Scientist: The target is a copper/zinc superoxide dismutase domain protein from Clupeocephala: INMKLVSTLGSWFGPGVSTGQIQFYQSVPNGPTNISVSLSNLNAMAGGYHVHILPIKPNSSEPCSAANIRGHYNPLSVNITLSPPPGNGTVDQYEIGDISGKFGLLTGLNQAQELYRDSNLPLTGPHSIVGRSVVIHYSNGFGFLCMHLHRKNGVLNILNFTI

The starting binder is a nanobody: AVQLQASGGGFVQPGGSLRLSCAASGFTSHLRTMGWFRQAPGKEREFVSAIHLYHGSTYYADSVKGRFTISRDNSKNTVYLQMNSLRAEDTATYYCAASTFNNHRDQSDYFYWGQGTQVTVSS

Where do they meet?

Colleague: Along target strand residues Gln113 to Arg117 and the target loop from Gly87 to Thr90. Numbering is sequential along each chain. The binder's CDR3 lays Phe101, Asn102 and Asn103 against the strand, while its His104 and Arg105 reach the loop. Binder Arg32, in CDR1, also meets the strand, and target Arg117 forms a salt bridge with binder Asp109 and packs against binder Phe111. All structures and binding outcomes here are computational estimates, with nothing measured.

Scientist: What does the binder mutant p.Phe101Leu/p.Asn102Thr do?

Colleague: Phe101 rests against target Asn34, Leu115, Tyr116 and Arg117, and Asn102 hydrogen-bonds to target Glu114 and the Leu115 backbone. The mutant is predicted to bind more weakly than the start. It has no reliable pose, but losing the ring or adding a branch beside the strand may spoil the fit.

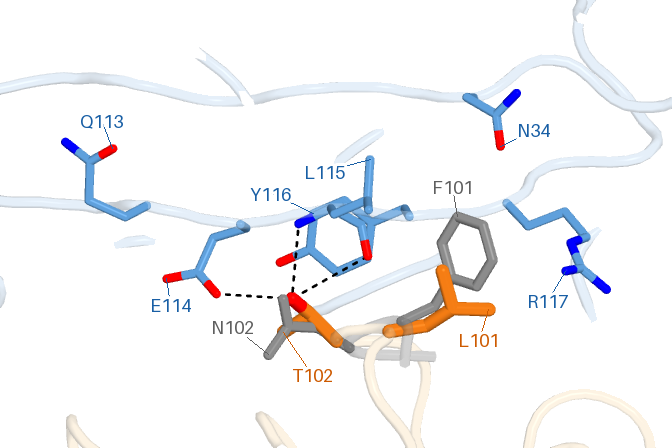
The p.Phe101Leu/p.Asn102Thr sites near target Asn34 and Gln113 to Arg117, with old side chains gray, new ones orange and target residues blue. Only one of the repeated predictions is pictured each time, with dashes for its possible hydrogen bonds; a bond that most other predictions lack is treated as absent in the text.

Scientist: And p.His30Ser/p.Thr100Gly?

Colleague: His30 has no steady target contact, and Thr100 only grazes target Leu115. Predicted binding is about the same, so the start remains the incumbent. The contacts are unchanged too, suggesting that neither side chain contributes much.

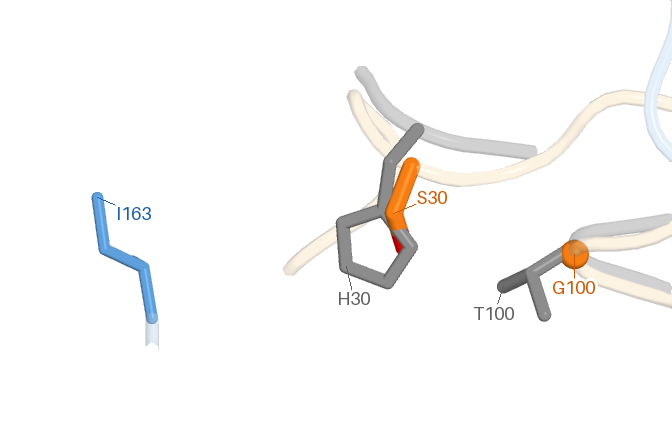
The p.His30Ser/p.Thr100Gly sites with target Ile163.

Scientist: What about p.Asn103Met/p.Arg105Ile?

Colleague: Asn103 lies against target Tyr116 and hydrogen-bonds to the Arg117 backbone; Arg105 bonds to the backbone of target Asn88. This is expected to be a much weaker binder. Its placement is uncertain, though neither hydrophobic side chain could supply such bonds.

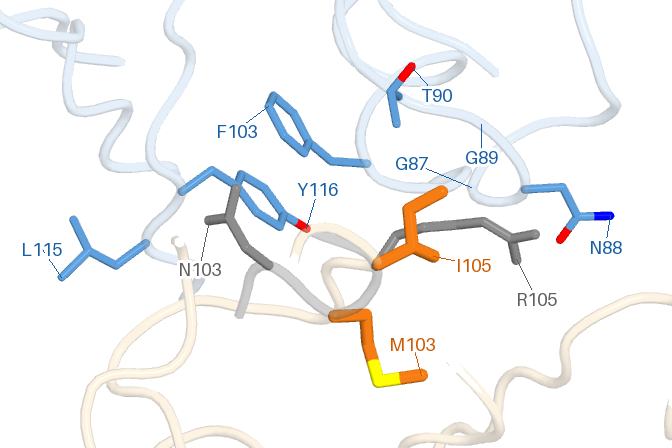
The p.Asn103Met/p.Arg105Ile mutant overlaid on the incumbent's pose, near target Asn88 and Tyr116.

Scientist: How does p.His55Trp/p.Asn103His/p.Arg105Gln fare?

Colleague: It changes those same backbone partners, plus CDR2's His55, which brushes target Glu114. It is predicted to bind far more weakly, with no dependable pose. Polarity alone may not replace the original geometry, or tryptophan may be too bulky.

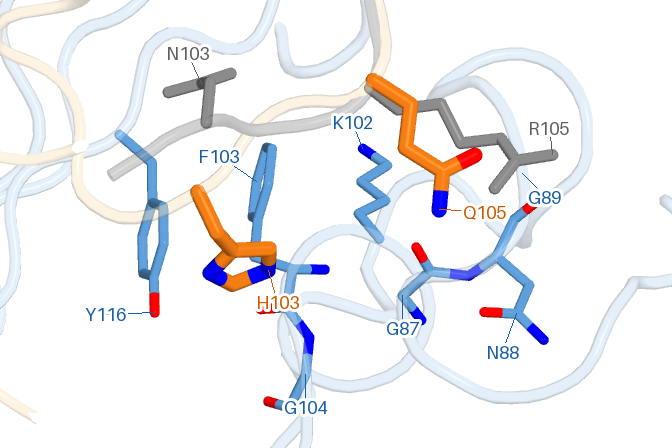
The p.Asn103His/p.Arg105Gln mutations overlaid on the incumbent's pose, near target Asn88, Phe103 and Tyr116.

Scientist: And p.Arg32His/p.Arg105Lys?

Colleague: Arg32 bonds to the backbone of target Gln113 and leans on Leu115, while Arg105 holds the target loop. A much weaker binder is expected. No clear arrangement emerges; the shorter side chains may fail to reach their backbone partners.

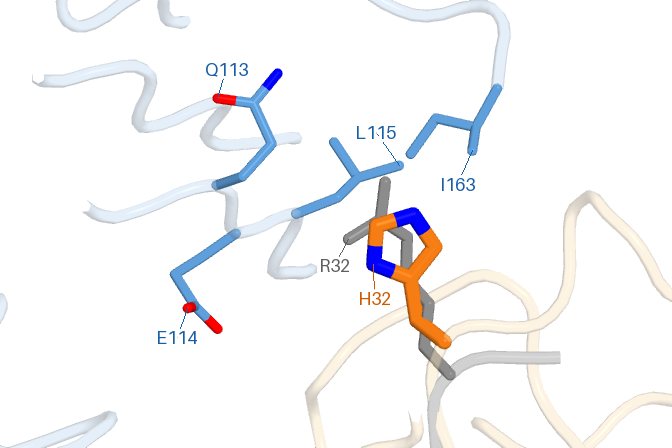
The p.Arg32His site with target Gln113, Glu114 and Leu115.

Scientist: What happens with p.Arg32Tyr/p.Phe101Glu?

Colleague: Both original residues cover target Leu115. The mutant is predicted to bind far more weakly. Its contacts are unresolved, but a carboxylate plausibly suits that hydrophobic surface poorly, even with target Arg117 nearby.

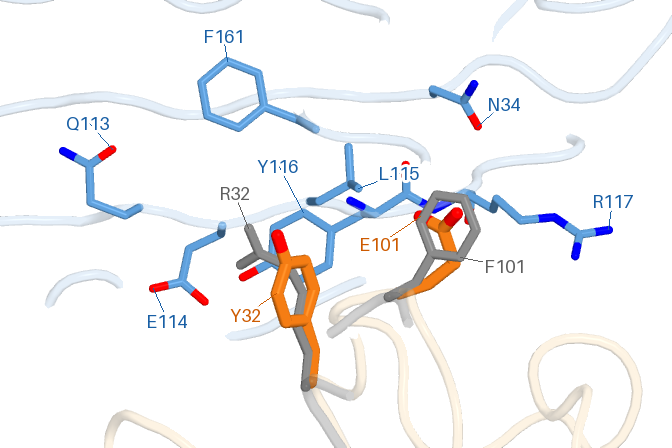
The p.Arg32Tyr/p.Phe101Glu mutant overlaid on the incumbent's pose, near target Gln113 to Arg117.

Scientist: And p.Phe101Gln/p.Asn102Arg?

Colleague: These replace the ring over target Leu115 and the asparagine paired with its backbone. This is expected to be a much weaker binder, and it cannot be placed reliably. Glutamine may pack less well, and arginine may crowd the strand.

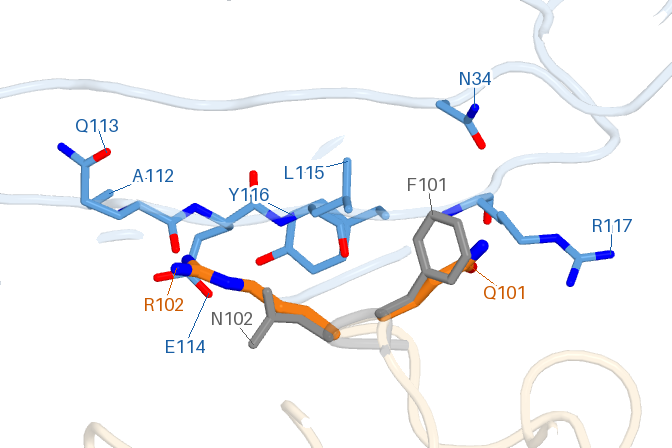
The p.Phe101Gln/p.Asn102Arg mutant overlaid on the incumbent's pose, near target Glu114 to Arg117.

Scientist: What about p.Tyr54Ser/p.Arg105Tyr?

Colleague: Tyr54, in CDR2, has no lasting target contact; Arg105 touches target Asn88 and Gly89. The mutant is predicted to bind far more tightly and becomes the incumbent. Tyr105 gives up the backbone hydrogen bond but spans target Asn88, Gly89 and Thr90. Binder Asp62 gains a bond to target Asn88, and binder Asn103 now meets target Phe103. A flat ring probably suits this glycine-rich loop, although Ser54, which makes no steady contact, could help indirectly.

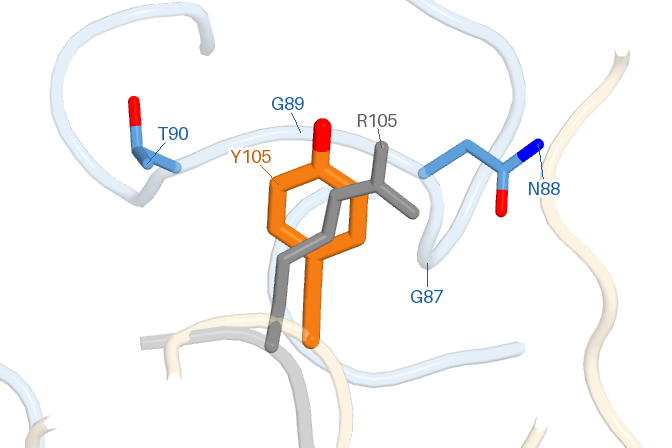
The p.Arg105Tyr site with target Gly87 to Thr90.

Scientist: How does p.His55Asn/p.Asn102Ile compare?

Colleague: In this incumbent, His55 hydrogen-bonds to target Glu114 and the Gln111 backbone, and Asn102 also bonds to Glu114. The mutant is predicted to bind much more weakly. With no trustworthy pose, lost bonding around Glu114 is only a possible explanation.

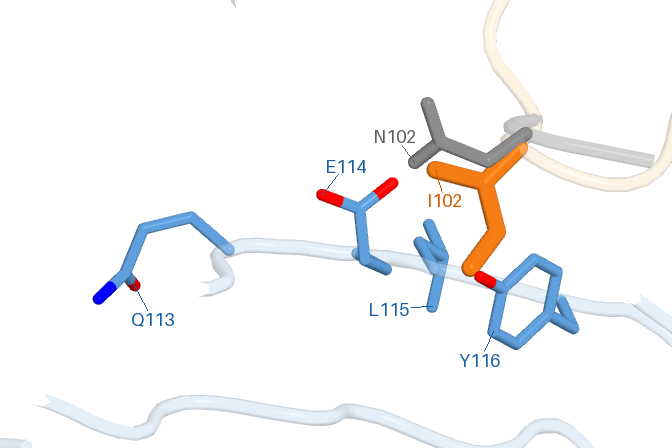
The p.Asn102Ile mutation overlaid on the incumbent's pose, near target Gln113 to Tyr116.

Scientist: And p.Arg32Gly/p.Asn102Arg/p.Asp106Ser?

Colleague: Arg32 and Asn102 hold the target strand, while Asp106 skims target Thr90. A far weaker binder is expected, with no settled placement. Glycine removes the side chain that reaches target Gln113, and arginine may again be too long at 102.

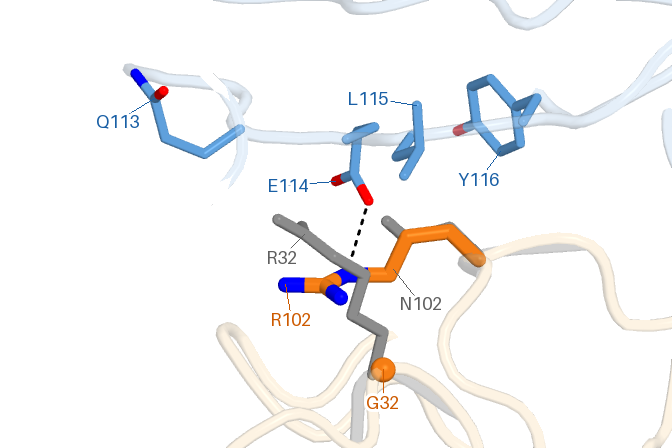
The p.Arg32Gly/p.Asn102Arg sites with target Gln113 to Tyr116.

Scientist: What does p.His55Leu/p.Thr100Phe/p.Asn103Asp do?

Colleague: His55 bonds to target Gln111 and Glu114, Thr100 grazes target Leu115, and Asn103 bonds to target Arg117's backbone. The mutant is predicted to bind far more weakly. Its pose is uncertain, but leucine and aspartate side chains lack the original hydrogen-bond donors, which may matter.

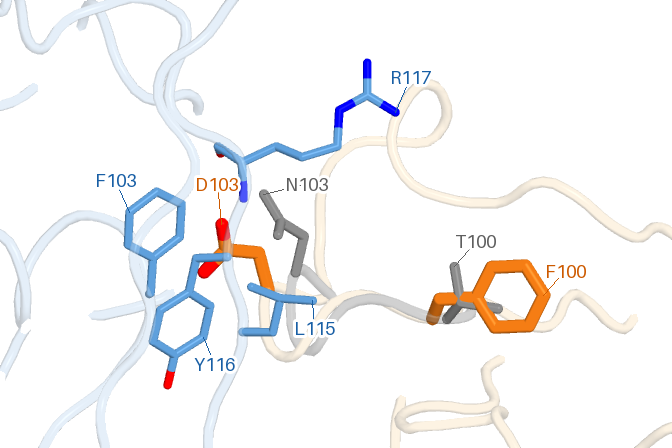
The p.Thr100Phe/p.Asn103Asp mutations overlaid on the incumbent's pose, near target Phe103 and Leu115 to Arg117.

Scientist: And p.Ser57Pro/p.Asn102Ser/p.Tyr105Asn?

Colleague: Ser57 brushes target Leu109, Asn102 pairs with the strand, and Tyr105 covers the loop. This is expected to be a weaker binder. Pro57 makes no steady contact, Ser102 keeps asparagine's contacts, and Asn105 bonds to the target backbone from Gly87 to Gly89. Target Glu114 also trades binder His55 for Ser54 as a bonding partner. The new loop bonds may not repay the lost ring packing, or proline may disturb CDR2.

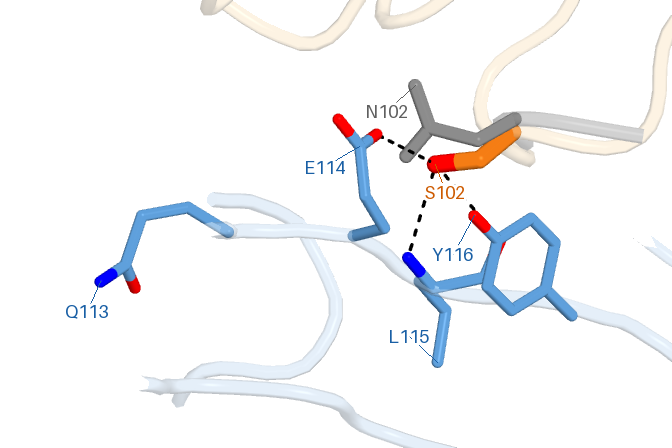
The p.Asn102Ser site with target Gln113 to Tyr116.

Scientist: What about p.His52Ile/p.Phe101Tyr/p.Asp106Gln?

Colleague: His52 lightly touches target Glu114 and Tyr116, Phe101 covers target Leu115 to Arg117, and Asp106 skims target Thr90. The mutant is predicted to bind more tightly, so all three mutations carry forward. Ile52 only grazes Glu114, Tyr101 adds a hydrogen bond to target Asn34, and Gln106 settles against Thr90. Binder Tyr59 meets target Gly87, though the binder's Asp62 bond and Asp109 salt bridge disappear. Fuller loop coverage may contribute, but no single mutation can take the credit.

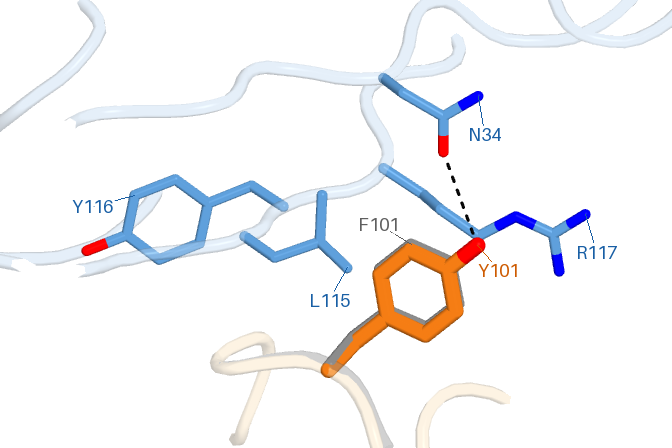
The p.Phe101Tyr site with target Asn34 and Leu115 to Arg117.

Scientist: How does p.Thr100Asp/p.Asn102Ile fare?

Colleague: Thr100 sits at the edge of target Leu115, whose backbone pairs with Asn102. A much weaker binder is expected. No reliable pose results, as in the other mutants with a branched hydrophobic residue or threonine at 102, though the new charge could also hurt.

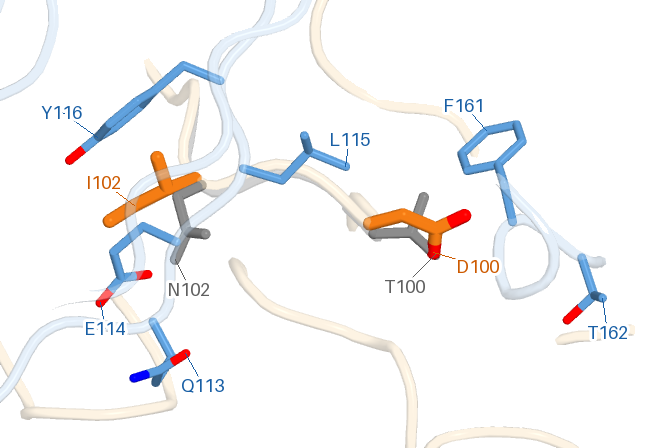
The p.Thr100Asp/p.Asn102Ile sites with target Gln113 to Tyr116.

Scientist: And p.Tyr101Phe/p.Asn102Ser?

Colleague: Tyr101 bonds to target Asn34, and Asn102 to target Glu114 and Leu115. This is expected to be a stronger binder and becomes the incumbent. Phe101 loses the Asn34 bond but keeps its packing, and Ser102 preserves the strand contacts. Binder Ser54 gains a bond to Glu114, while target Arg117 gains packing from binder Asn103 and a bond from the backbone of binder Ser108. The smaller serine may let CDR3 seat better, although its effect is not isolated.

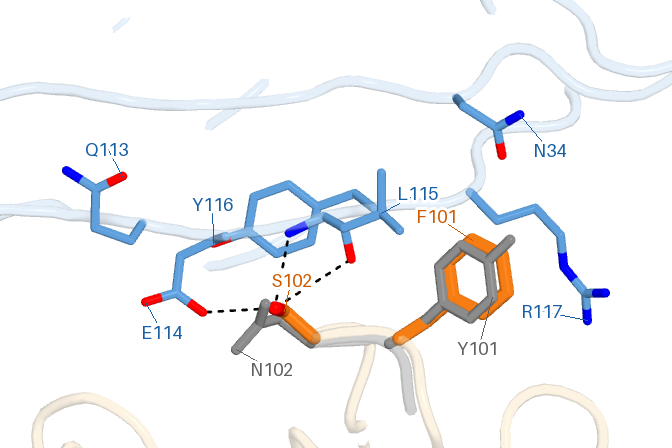
The p.Tyr101Phe/p.Asn102Ser sites with target Asn34 and Gln113 to Arg117.

Scientist: What happens with p.Arg32Tyr/p.Phe101Ile/p.Tyr105Phe?

Colleague: Arg32 bonds to target Gln113, Phe101 covers the strand, and Tyr105 covers the loop. The mutant is predicted to bind far more weakly. Tyr32 touches target Glu114 instead of Gln113 and Leu115, Ile101 misses target Tyr116, and binder Ser108 loses its bond. Phe105 retains the loop packing, so the damage probably lies along the strand.

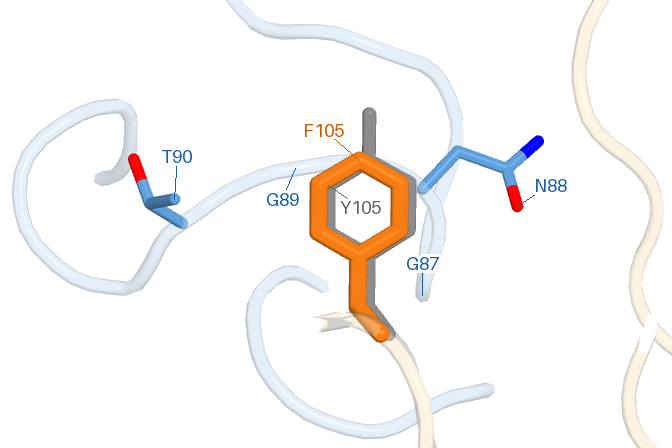
The p.Tyr105Phe site with target Gly87 to Thr90.

Scientist: Which design ranks best overall?

Colleague: The incumbent, which carries p.His52Ile/p.Tyr54Ser/p.Asn102Ser/p.Arg105Tyr/p.Asp106Gln and is predicted to bind far more tightly than the start: AVQLQASGGGFVQPGGSLRLSCAASGFTSHLRTMGWFRQAPGKEREFVSAIILSHGSTYYADSVKGRFTISRDNSKNTVYLQMNSLRAEDTATYYCAASTFSNHYQQSDYFYWGQGTQVTVSS

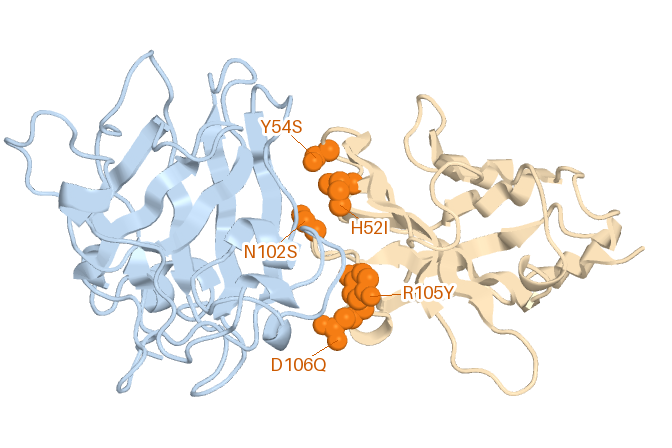
The whole final complex, with the target pale blue, the binder pale orange and side chains that differ from the start as orange spheres.

Scientist: What does this target want from a binder?

Colleague: The predictions favor a CDR3 that holds both strand and loop. Along the strand, they favor an aromatic ring at binder position 101, a small hydrogen-bonding residue such as serine or asparagine at 102, and asparagine at 103. Binder Arg32 supports these by reaching the target backbone, while binder Ser54 and His55 bond to target Glu114. Over the loop, they favor tyrosine at binder position 105, flanked by His104 and Gln106.

They disfavor mutants that replace binder Arg32, His55 or Asn103, remove the ring at 101 or 105, or put threonine, isoleucine or arginine at 102. Every mutant combines mutations, so each of these preferences remains an inference.